# Fitting a minibinder to a Thomasclavelia helix-turn-helix protein

The starting design is an 86-residue, four-helix minibinder that lays its third helix across a largely nonpolar face of its target, a helix-turn-helix domain-containing protein from Thomasclavelia. All structures and binding outcomes here are computed predictions, not laboratory measurements.

Target sequence, possibly a single domain: MTINDRFKLIRKELGLSQETFGSRIGITNSAVSKIEKGENKVTESLIKLLRSEYKVDPFWLETGIGDDKFTAIPETIIDSLVDEYKLDDYDRFIIEAYVEAPPEQQKAIKDFLLTLAEKAKKKSGG

Starting binder: SGKPIRDMTDAEKTYLAGDVLPLILAGRATREQGREFISYARQLSETSDDPREAAEARLAFSVAIVHHTAAHGFPQLGRWLARRAR

Computed backbone of the complex, before any changes:
Amino acid sequence: MTINDRFKLIRKELGLSQETFGSRIGITNSAVSKIEKGENKVTESLIKLLRSEYKVDPFWLETGIGDDKFTAIPETIIDSLVDEYKLDDYDRFIIEAYVEAPPEQQKAIKDFLLTLAEKAKKKSGG
Amino acid sequence: SGKPIRDMTDAEKTYLAGDVLPLILAGRATREQGREFISYARQLSETSDDPREAAEARLAFSVAIVHHTAAHGFPQLGRWLARRAR
Repeated sequence: MTINDRFKLIRKELGLSQETFGSRIGITNSAVSKIEKGENKVTESLIKLLRSEYKVDPFWLETGIGDDKFTAIPETIIDSLVDEYKLDDYDRFIIEAYVEAPPEQQKAIKDFLLTLAEKAKKKSGG
Repeated sequence: SGKPIRDMTDAEKTYLAGDVLPLILAGRATREQGREFISYARQLSETSDDPREAAEARLAFSVAIVHHTAAHGFPQLGRWLARRAR
């Protein structure tokens, strides 16, 4: 995979059109298309914007090495949830914290919720 | 836009809280089950007079959104969660 192939992979992973993807990093859909075809370079300035706007790991982008394309959950994913569910800032904070939590903390939270589910069933079962 | 909580029977509430929530956390709930639970938990968080129940409903609502979205609407989130699990 080339850096241009990884650039396209980021857009696909985020589920964005070329126009929407380009708008946050200050380039047109035509510019996105040319980069994805390999006709234009992924510049250092663009790598910095991909890191800041989409949380792309620049080391992975430049080399293809590593398993994680993103250093944190991209804001566009969170923004989509906020819009769909009309979340307030507190709801957004909880979601961000849960997604970024270590796996053992996620499991502990899920286990707590399963305990509440069991209590709900026992209250109705007589 | 789900069914208002005042129109739900106790059996419906127990089903959502007791059976559907575990399915959501496991990624096995249907799209409709997920939407119904999320609507219920949101309403409970906003209307309960018991602060503990309201806080628990808000946590359940927020976590359910993540797992429902990972299963049904936003594959990148599912891949992100799977990478962070062992």

On the binder's helix 3, Leu59, Val63, Ile65 and Val66 meet target residues including Ile95, Tyr98, Val99 and Leu113. Helix 1 lies along the target's last helix, helix 2 reaches target Tyr85, and helix 4 extends toward target Glu13 and Ala72.

Each candidate changes the running best, initially the starting design, and is compared with it. Only predicted improvements are carried forward.

## 1. Leu25→Gly

Binder Leu25, in helix 1, rests against target Lys110, Leu113 and Leu114. The variant is predicted to bind no differently. Glycine gives up that packing, but its backbone hydrogen-bonds to target Lys110, and binder Thr14 bonds to target Ser124, which may compensate.

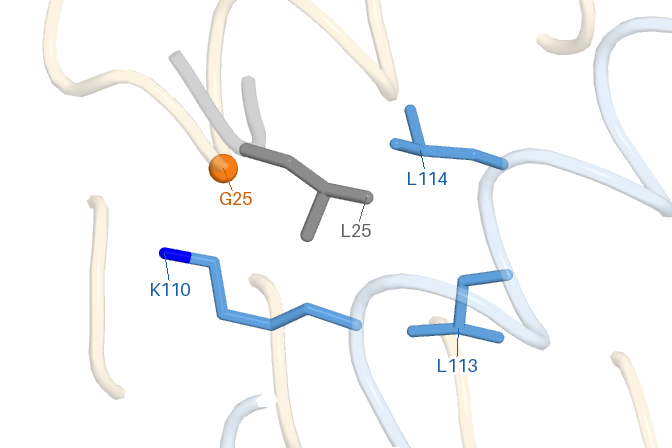
Leu25→Gly beside target Lys110, Leu113 and Leu114, with the old side chain gray, the new residue orange and the target blue. In every panel, a dashed line is a polar contact in that particular model; the text goes by what most predictions agree on, which may be fewer bonds.

## 2. Ser62→Leu + Gln76→Ile

Binder Ser62, in helix 3, touches target Ile94, while Gln76, in helix 4, hydrogen-bonds to the target backbone at Glu13 and Leu14. The computed verdict is improved binding, and this candidate becomes the running best.

Leu62 reaches target Leu87, Asp91, Ile94 and Ile95, although binder Arg58 loses its salt bridge to target Asp88. Ile76 trades the hydrogen bonds for contact with target Phe70, Pro74 and Ile77. Burial of nonpolar surface probably explains the gain, but neither change is tested alone.

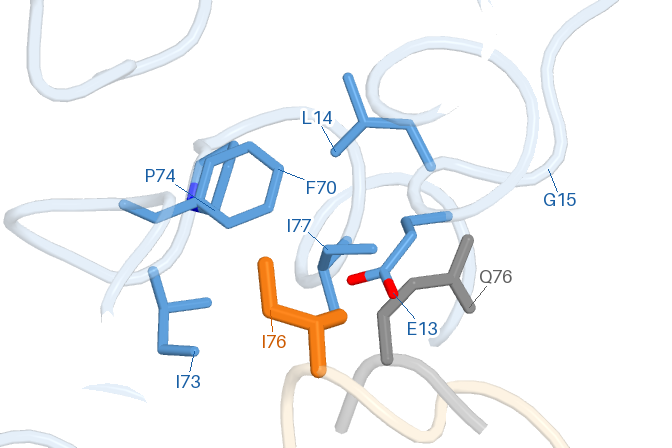
Gln76→Ile among target Glu13, Leu14, Phe70, Pro74 and Ile77.

## 3. Tyr15→Arg

Binder Tyr15, in helix 1, has no lasting contact with the target. The change is modelled as binding-neutral. Arginine finds no steady partner either, so its charge probably has little to act on.

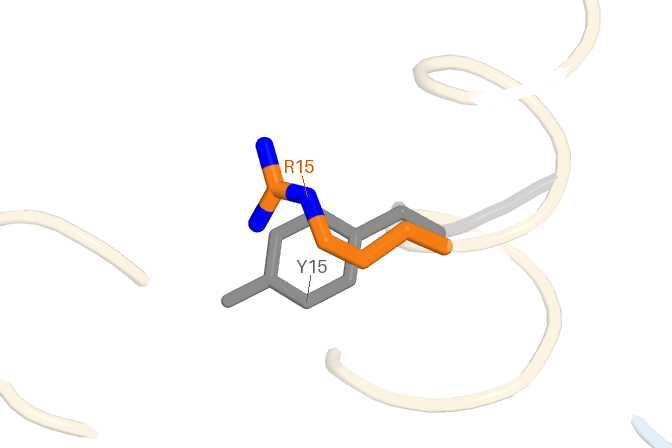
Tyr15→Arg, with no target residue near enough to show.

## 4. Thr14→Ala + Leu21→Ile

In the binder's helix 1, Thr14 touches target Ser124 and Leu21 touches target Leu113. This variant is expected to bind about as well as the running best. Ala14 only grazes target Ala120 and Ser124, and Ile21 brushes target Ala117, suggesting that the original contacts contribute little.

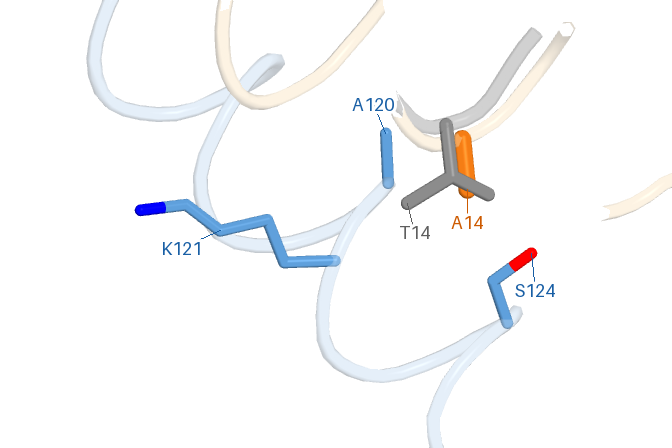
Thr14→Ala near target Ala120, Lys121 and Ser124.

## 5. Arg58→His + Ile76→Met

Binder Arg58, in helix 3, forms a salt bridge with target Asp91, and binder Ile76 covers target Phe70, Pro74 and Ile77. The predicted verdict is unchanged binding. Histidine hydrogen-bonds to the same aspartate, while methionine keeps the nonpolar patch and adds target Glu13 and Ile73. Each plausibly fills its predecessor's role.

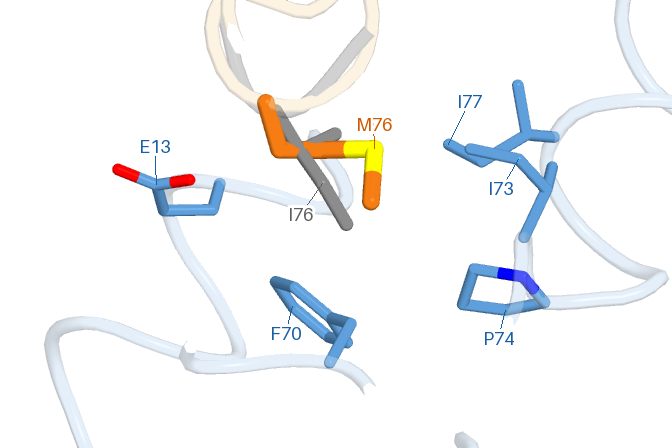
Ile76→Met with target Glu13, Phe70, Ile73, Pro74 and Ile77.

## 6. Gln43→Ala

Binder Gln43, in helix 2, makes no persistent target contact. Shortening it is neutral for predicted binding. Alanine is equally uninvolved, as suits a position outside the interface.

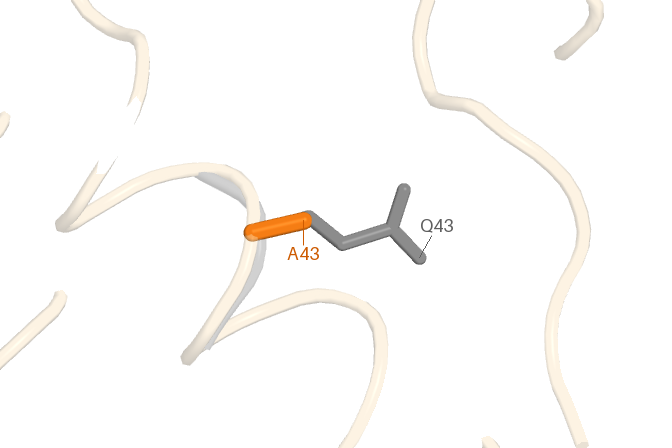
Gln43→Ala, with no target residue within drawing range.

## 7. His68→Val

Binder His68, in helix 3, just brushes target Tyr85. The modelled variant binds no differently. Valine loses that contact, which is probably too faint to matter.

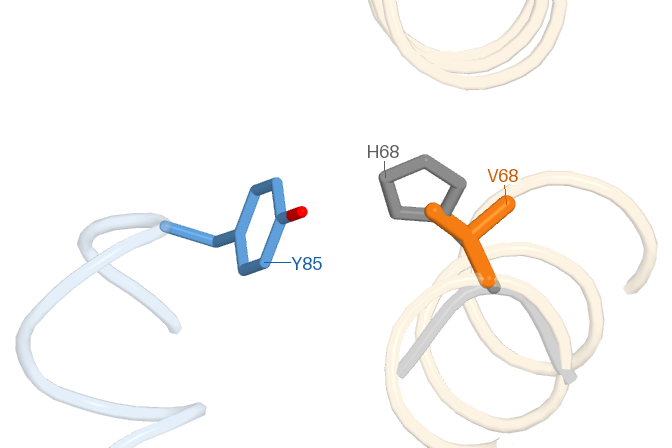
His68→Val near target Tyr85.

## 8. Glu56→Met + His68→Tyr

In the binder's helix 3, Glu56 lies against target Phe112 and Leu116, and His68 skims target Tyr85. The computed verdict is unchanged binding. Both replacements keep the same partners. Methionine looks better suited to a nonpolar patch, but glutamate's methylene groups may already supply the useful packing.

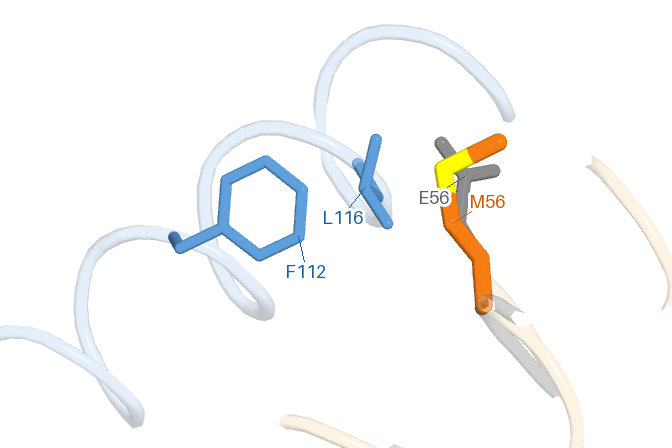
Glu56→Met against target Phe112 and Leu116.

## 9. Ala17→Phe

Binder Ala17, in helix 1, lightly touches target Ala117 and Ala120. The change is predicted to be binding-neutral. The ring reaches target Leu116, and the contacts do not explain why this brings no benefit.

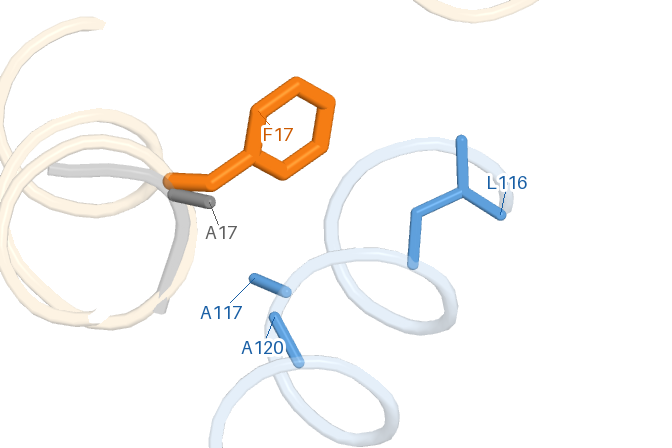
Ala17→Phe beside target Leu116, Ala117 and Ala120.

## 10. Leu62→Ala

Binder Leu62 contacts target Leu87, Asp91, Ile94 and Ile95. The alanine variant is expected to bind no differently, so leucine stays.

Ala62 retains only target Ile94, but binder Arg58 recovers its salt bridge to target Asp88 and its contact with Ile94, perhaps offsetting the loss. Bulk at position 62 appears dispensable. This hints, without proving it, that binder Ile76 matters more in candidate 2.

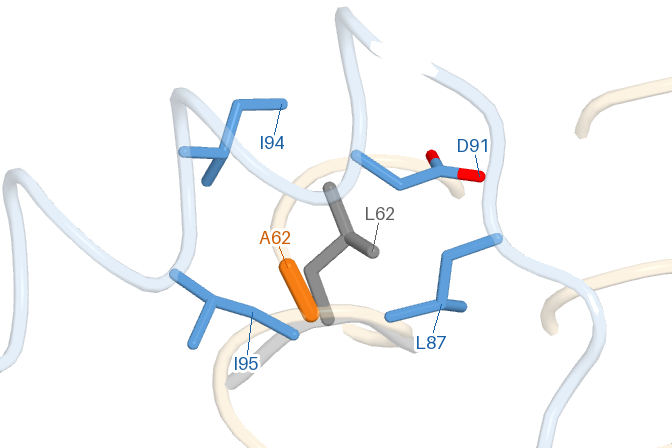
Leu62→Ala among target Leu87, Asp91, Ile94 and Ile95.

## 11. Val66→Ile + Arg83→Trp

Binder Val66, in helix 3, sits on target Ile95, Tyr98 and Val99. Arg83, in the binder's tail, forms a salt bridge with target Asp68. The modelled verdict is unchanged binding. Isoleucine keeps valine's partners, while tryptophan loses the bridge and scarcely reaches the aspartate. That ion pair may be worth little, though the two changes could also cancel.

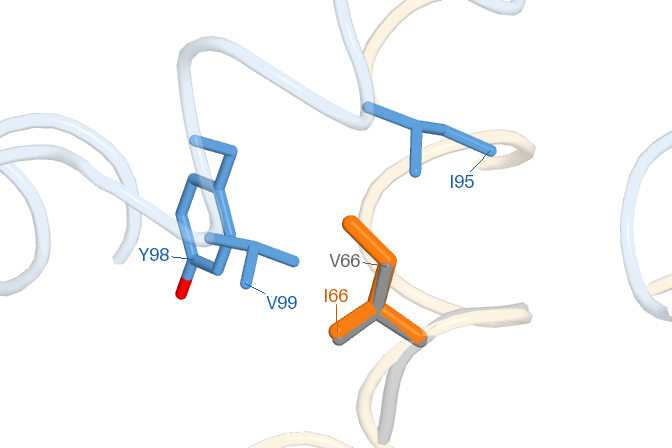
Val66→Ile against target Ile95, Tyr98 and Val99.

## 12. Trp80→Phe

Binder Trp80, in helix 4, lies against target Thr71, Ala72 and Ile73 and hydrogen-bonds to the backbone of target Val99. The change is a predicted gain for binding and joins Leu62 and Ile76 in the running best.

Phe80 nestles against target Ala72, Ile73 and Val99, and its backbone hydrogen-bonds to target Gln106. Binder Leu77 now meets target Ile77, and binder Arg79 leaves target Glu13 for a salt bridge with target Asp68 and a hydrogen bond to the neighboring Asp67 backbone. The smaller ring probably lets helix 4 settle better against this target loop.

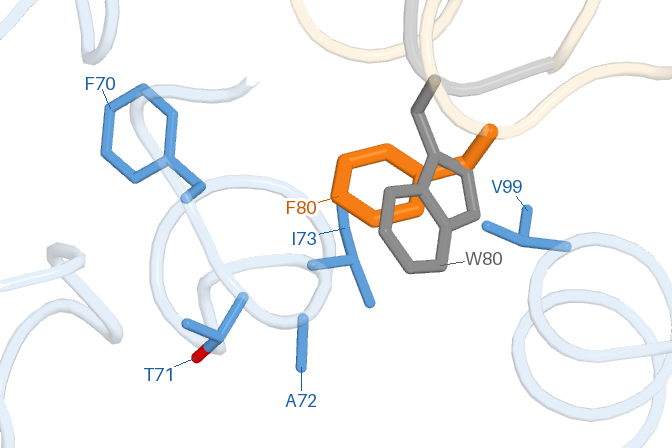
Trp80→Phe with target Thr71, Ala72, Ile73 and Val99.

## 13. Asp19→Pro + Phe80→Ile

Binder Asp19, in helix 1, grazes target Lys121, while binder Phe80 spans target Ala72, Ile73 and Val99. The variant is predicted to bind worse and is set aside.

Pro19 rests on the lysine, but Ile80 keeps only target Ile73, and binder Arg79 returns to target Glu13. A branched side chain may fill the ring's space poorly, and proline may strain helix 1. Either could account for the loss.

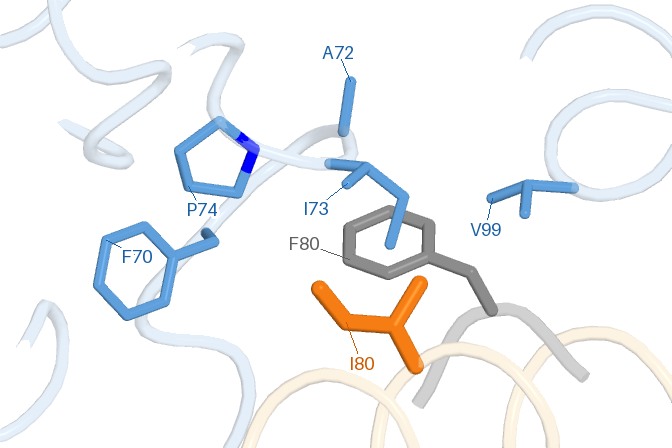
Phe80→Ile near target Ala72, Ile73 and Val99.

## 14. Ala17→Val

Binder Ala17 makes only glancing contact with target Ala117 and Ala120. The computed verdict is unchanged binding. Valine leans on target Ala120, probably too peripheral a contact to count.

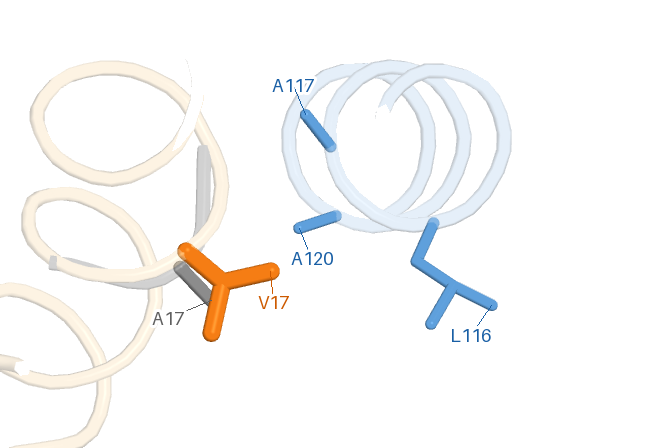
Ala17→Val beside target Leu116, Ala117 and Ala120.

## 15. Leu62→Ile

In the running best, binder Leu62 meets target Asp91, Ile94 and Ile95. The change is neutral for modelled binding. Isoleucine keeps these partners, suggesting that the site is indifferent to where the side chain branches.

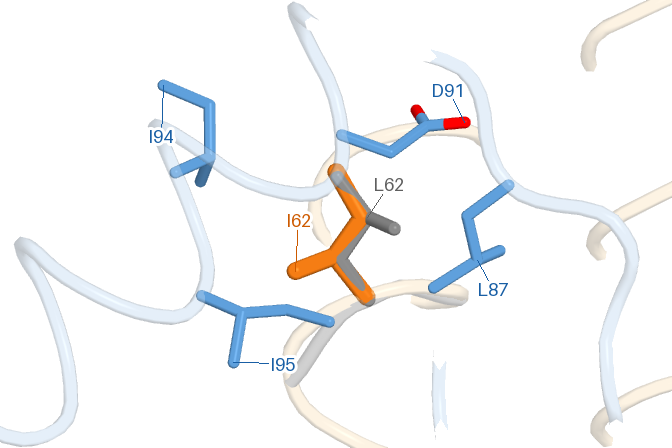
Leu62→Ile among target Leu87, Asp91, Ile94 and Ile95.

## 16. Ala17→Met + Leu62→Phe

Binder Ala17 skims target Ala117 and Ala120, and binder Leu62 sits on target Asp91, Ile94 and Ile95. The predicted verdict is unchanged binding. Met17 reaches target Leu116 and Ala120, Phe62 keeps leucine's partners, and binder Ala82 loses its packing against target Pro103 and Gln106. Both sites seem to accept extra bulk without rewarding it.

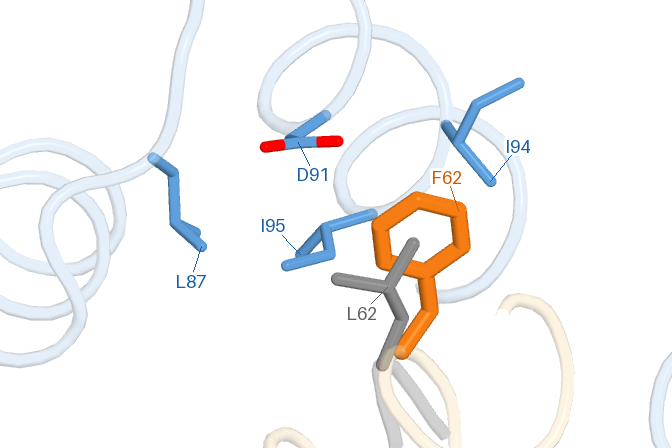
Leu62→Phe against target Leu87, Asp91, Ile94 and Ile95.

## 17. Ala17→Gln

This candidate puts a polar side chain where binder Ala17 brushes target Ala117 and Ala120. It is computed to be binding-neutral. Glutamine lies against target Ala120 and fares like the nonpolar replacements, suggesting little chemical preference here.

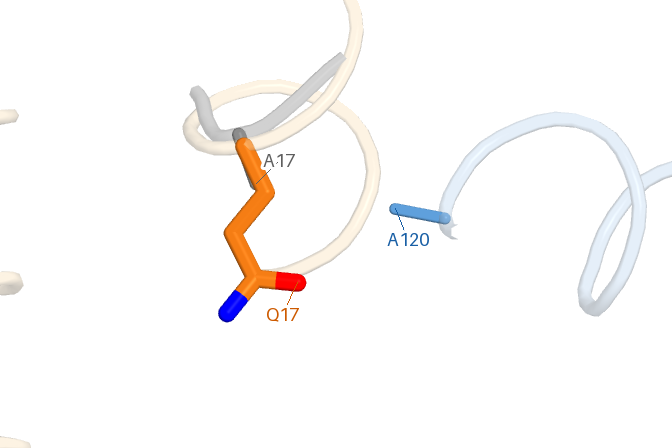
Ala17→Gln beside target Ala120.

## 18. Asp19→Ile + Phe80→Leu

Binder Asp19 scarcely reaches target Lys121, and binder Phe80 contacts target Ala72, Ile73 and Val99. The variant is expected to bind worse, and the running best stands.

Ile19 stays marginal. Leu80 touches target Phe70, Ala72 and Ile73 but loses target Val99 and the bond to Gln106, while binder Ile76 and Leu77 both lose target Ile77. As in candidate 13, poorer seating of helix 4 is plausible, although both candidates also remove binder Asp19.

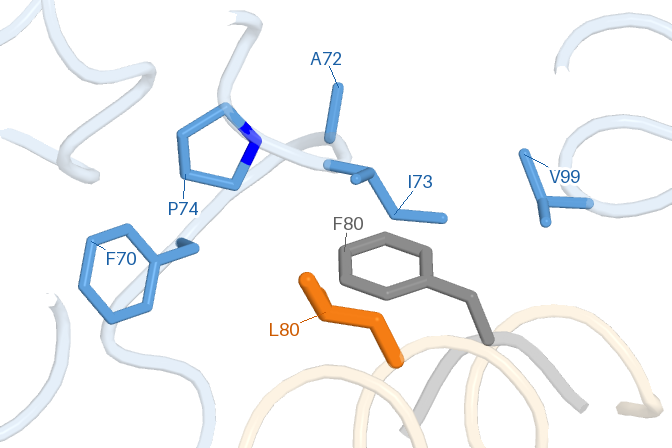
Phe80→Leu with target Phe70, Ala72, Ile73 and Val99.

## The final design and what the target wants

The overall best is candidate 12, carrying Ser62→Leu + Gln76→Ile + Trp80→Phe. It is predicted to bind better than the starting design, with a confidently modelled interface.

Final binder: SGKPIRDMTDAEKTYLAGDVLPLILAGRATREQGREFISYARQLSETSDDPREAAEARLAFLVAIVHHTAAHGFPILGRFLARRAR

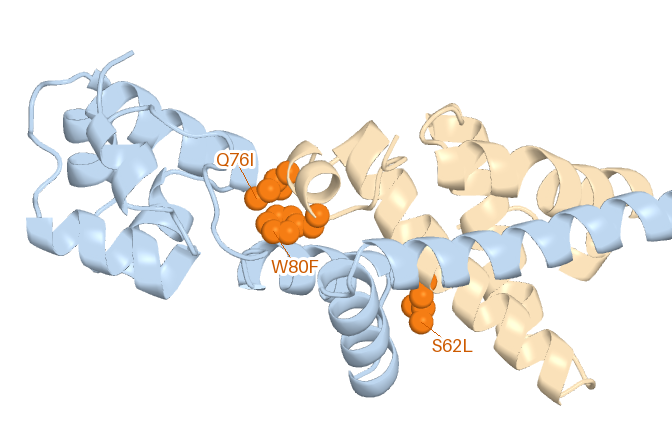
The final complex, with the target pale blue, the binder pale orange and the changed side chains as orange spheres.

The predictions favor a nonpolar core on binder helix 3, where Leu59, Phe61, Val63, Ile65 and Val66 cover the target's helical face and His67 hydrogen-bonds to target Tyr98. The role of these residues is inferred mainly from their contacts, since most are never varied. Binder position 62 is permissive, accepting alanine, leucine, isoleucine or phenylalanine.

On binder helix 4, the predictions favor isoleucine or methionine at 76, facing target Phe70, Pro74 and Ile77. At 80 they favor phenylalanine over tryptophan, with the ring spanning target Ile73 and Val99. This is the only gain traced to a single change.

They disfavor isoleucine or leucine at binder position 80, at least when Asp19 is also replaced. Extra bulk at binder position 17 and the changes tried at outlying positions 15, 43 and 68 bring no predicted benefit, so a larger contact surface is not in itself a better fit.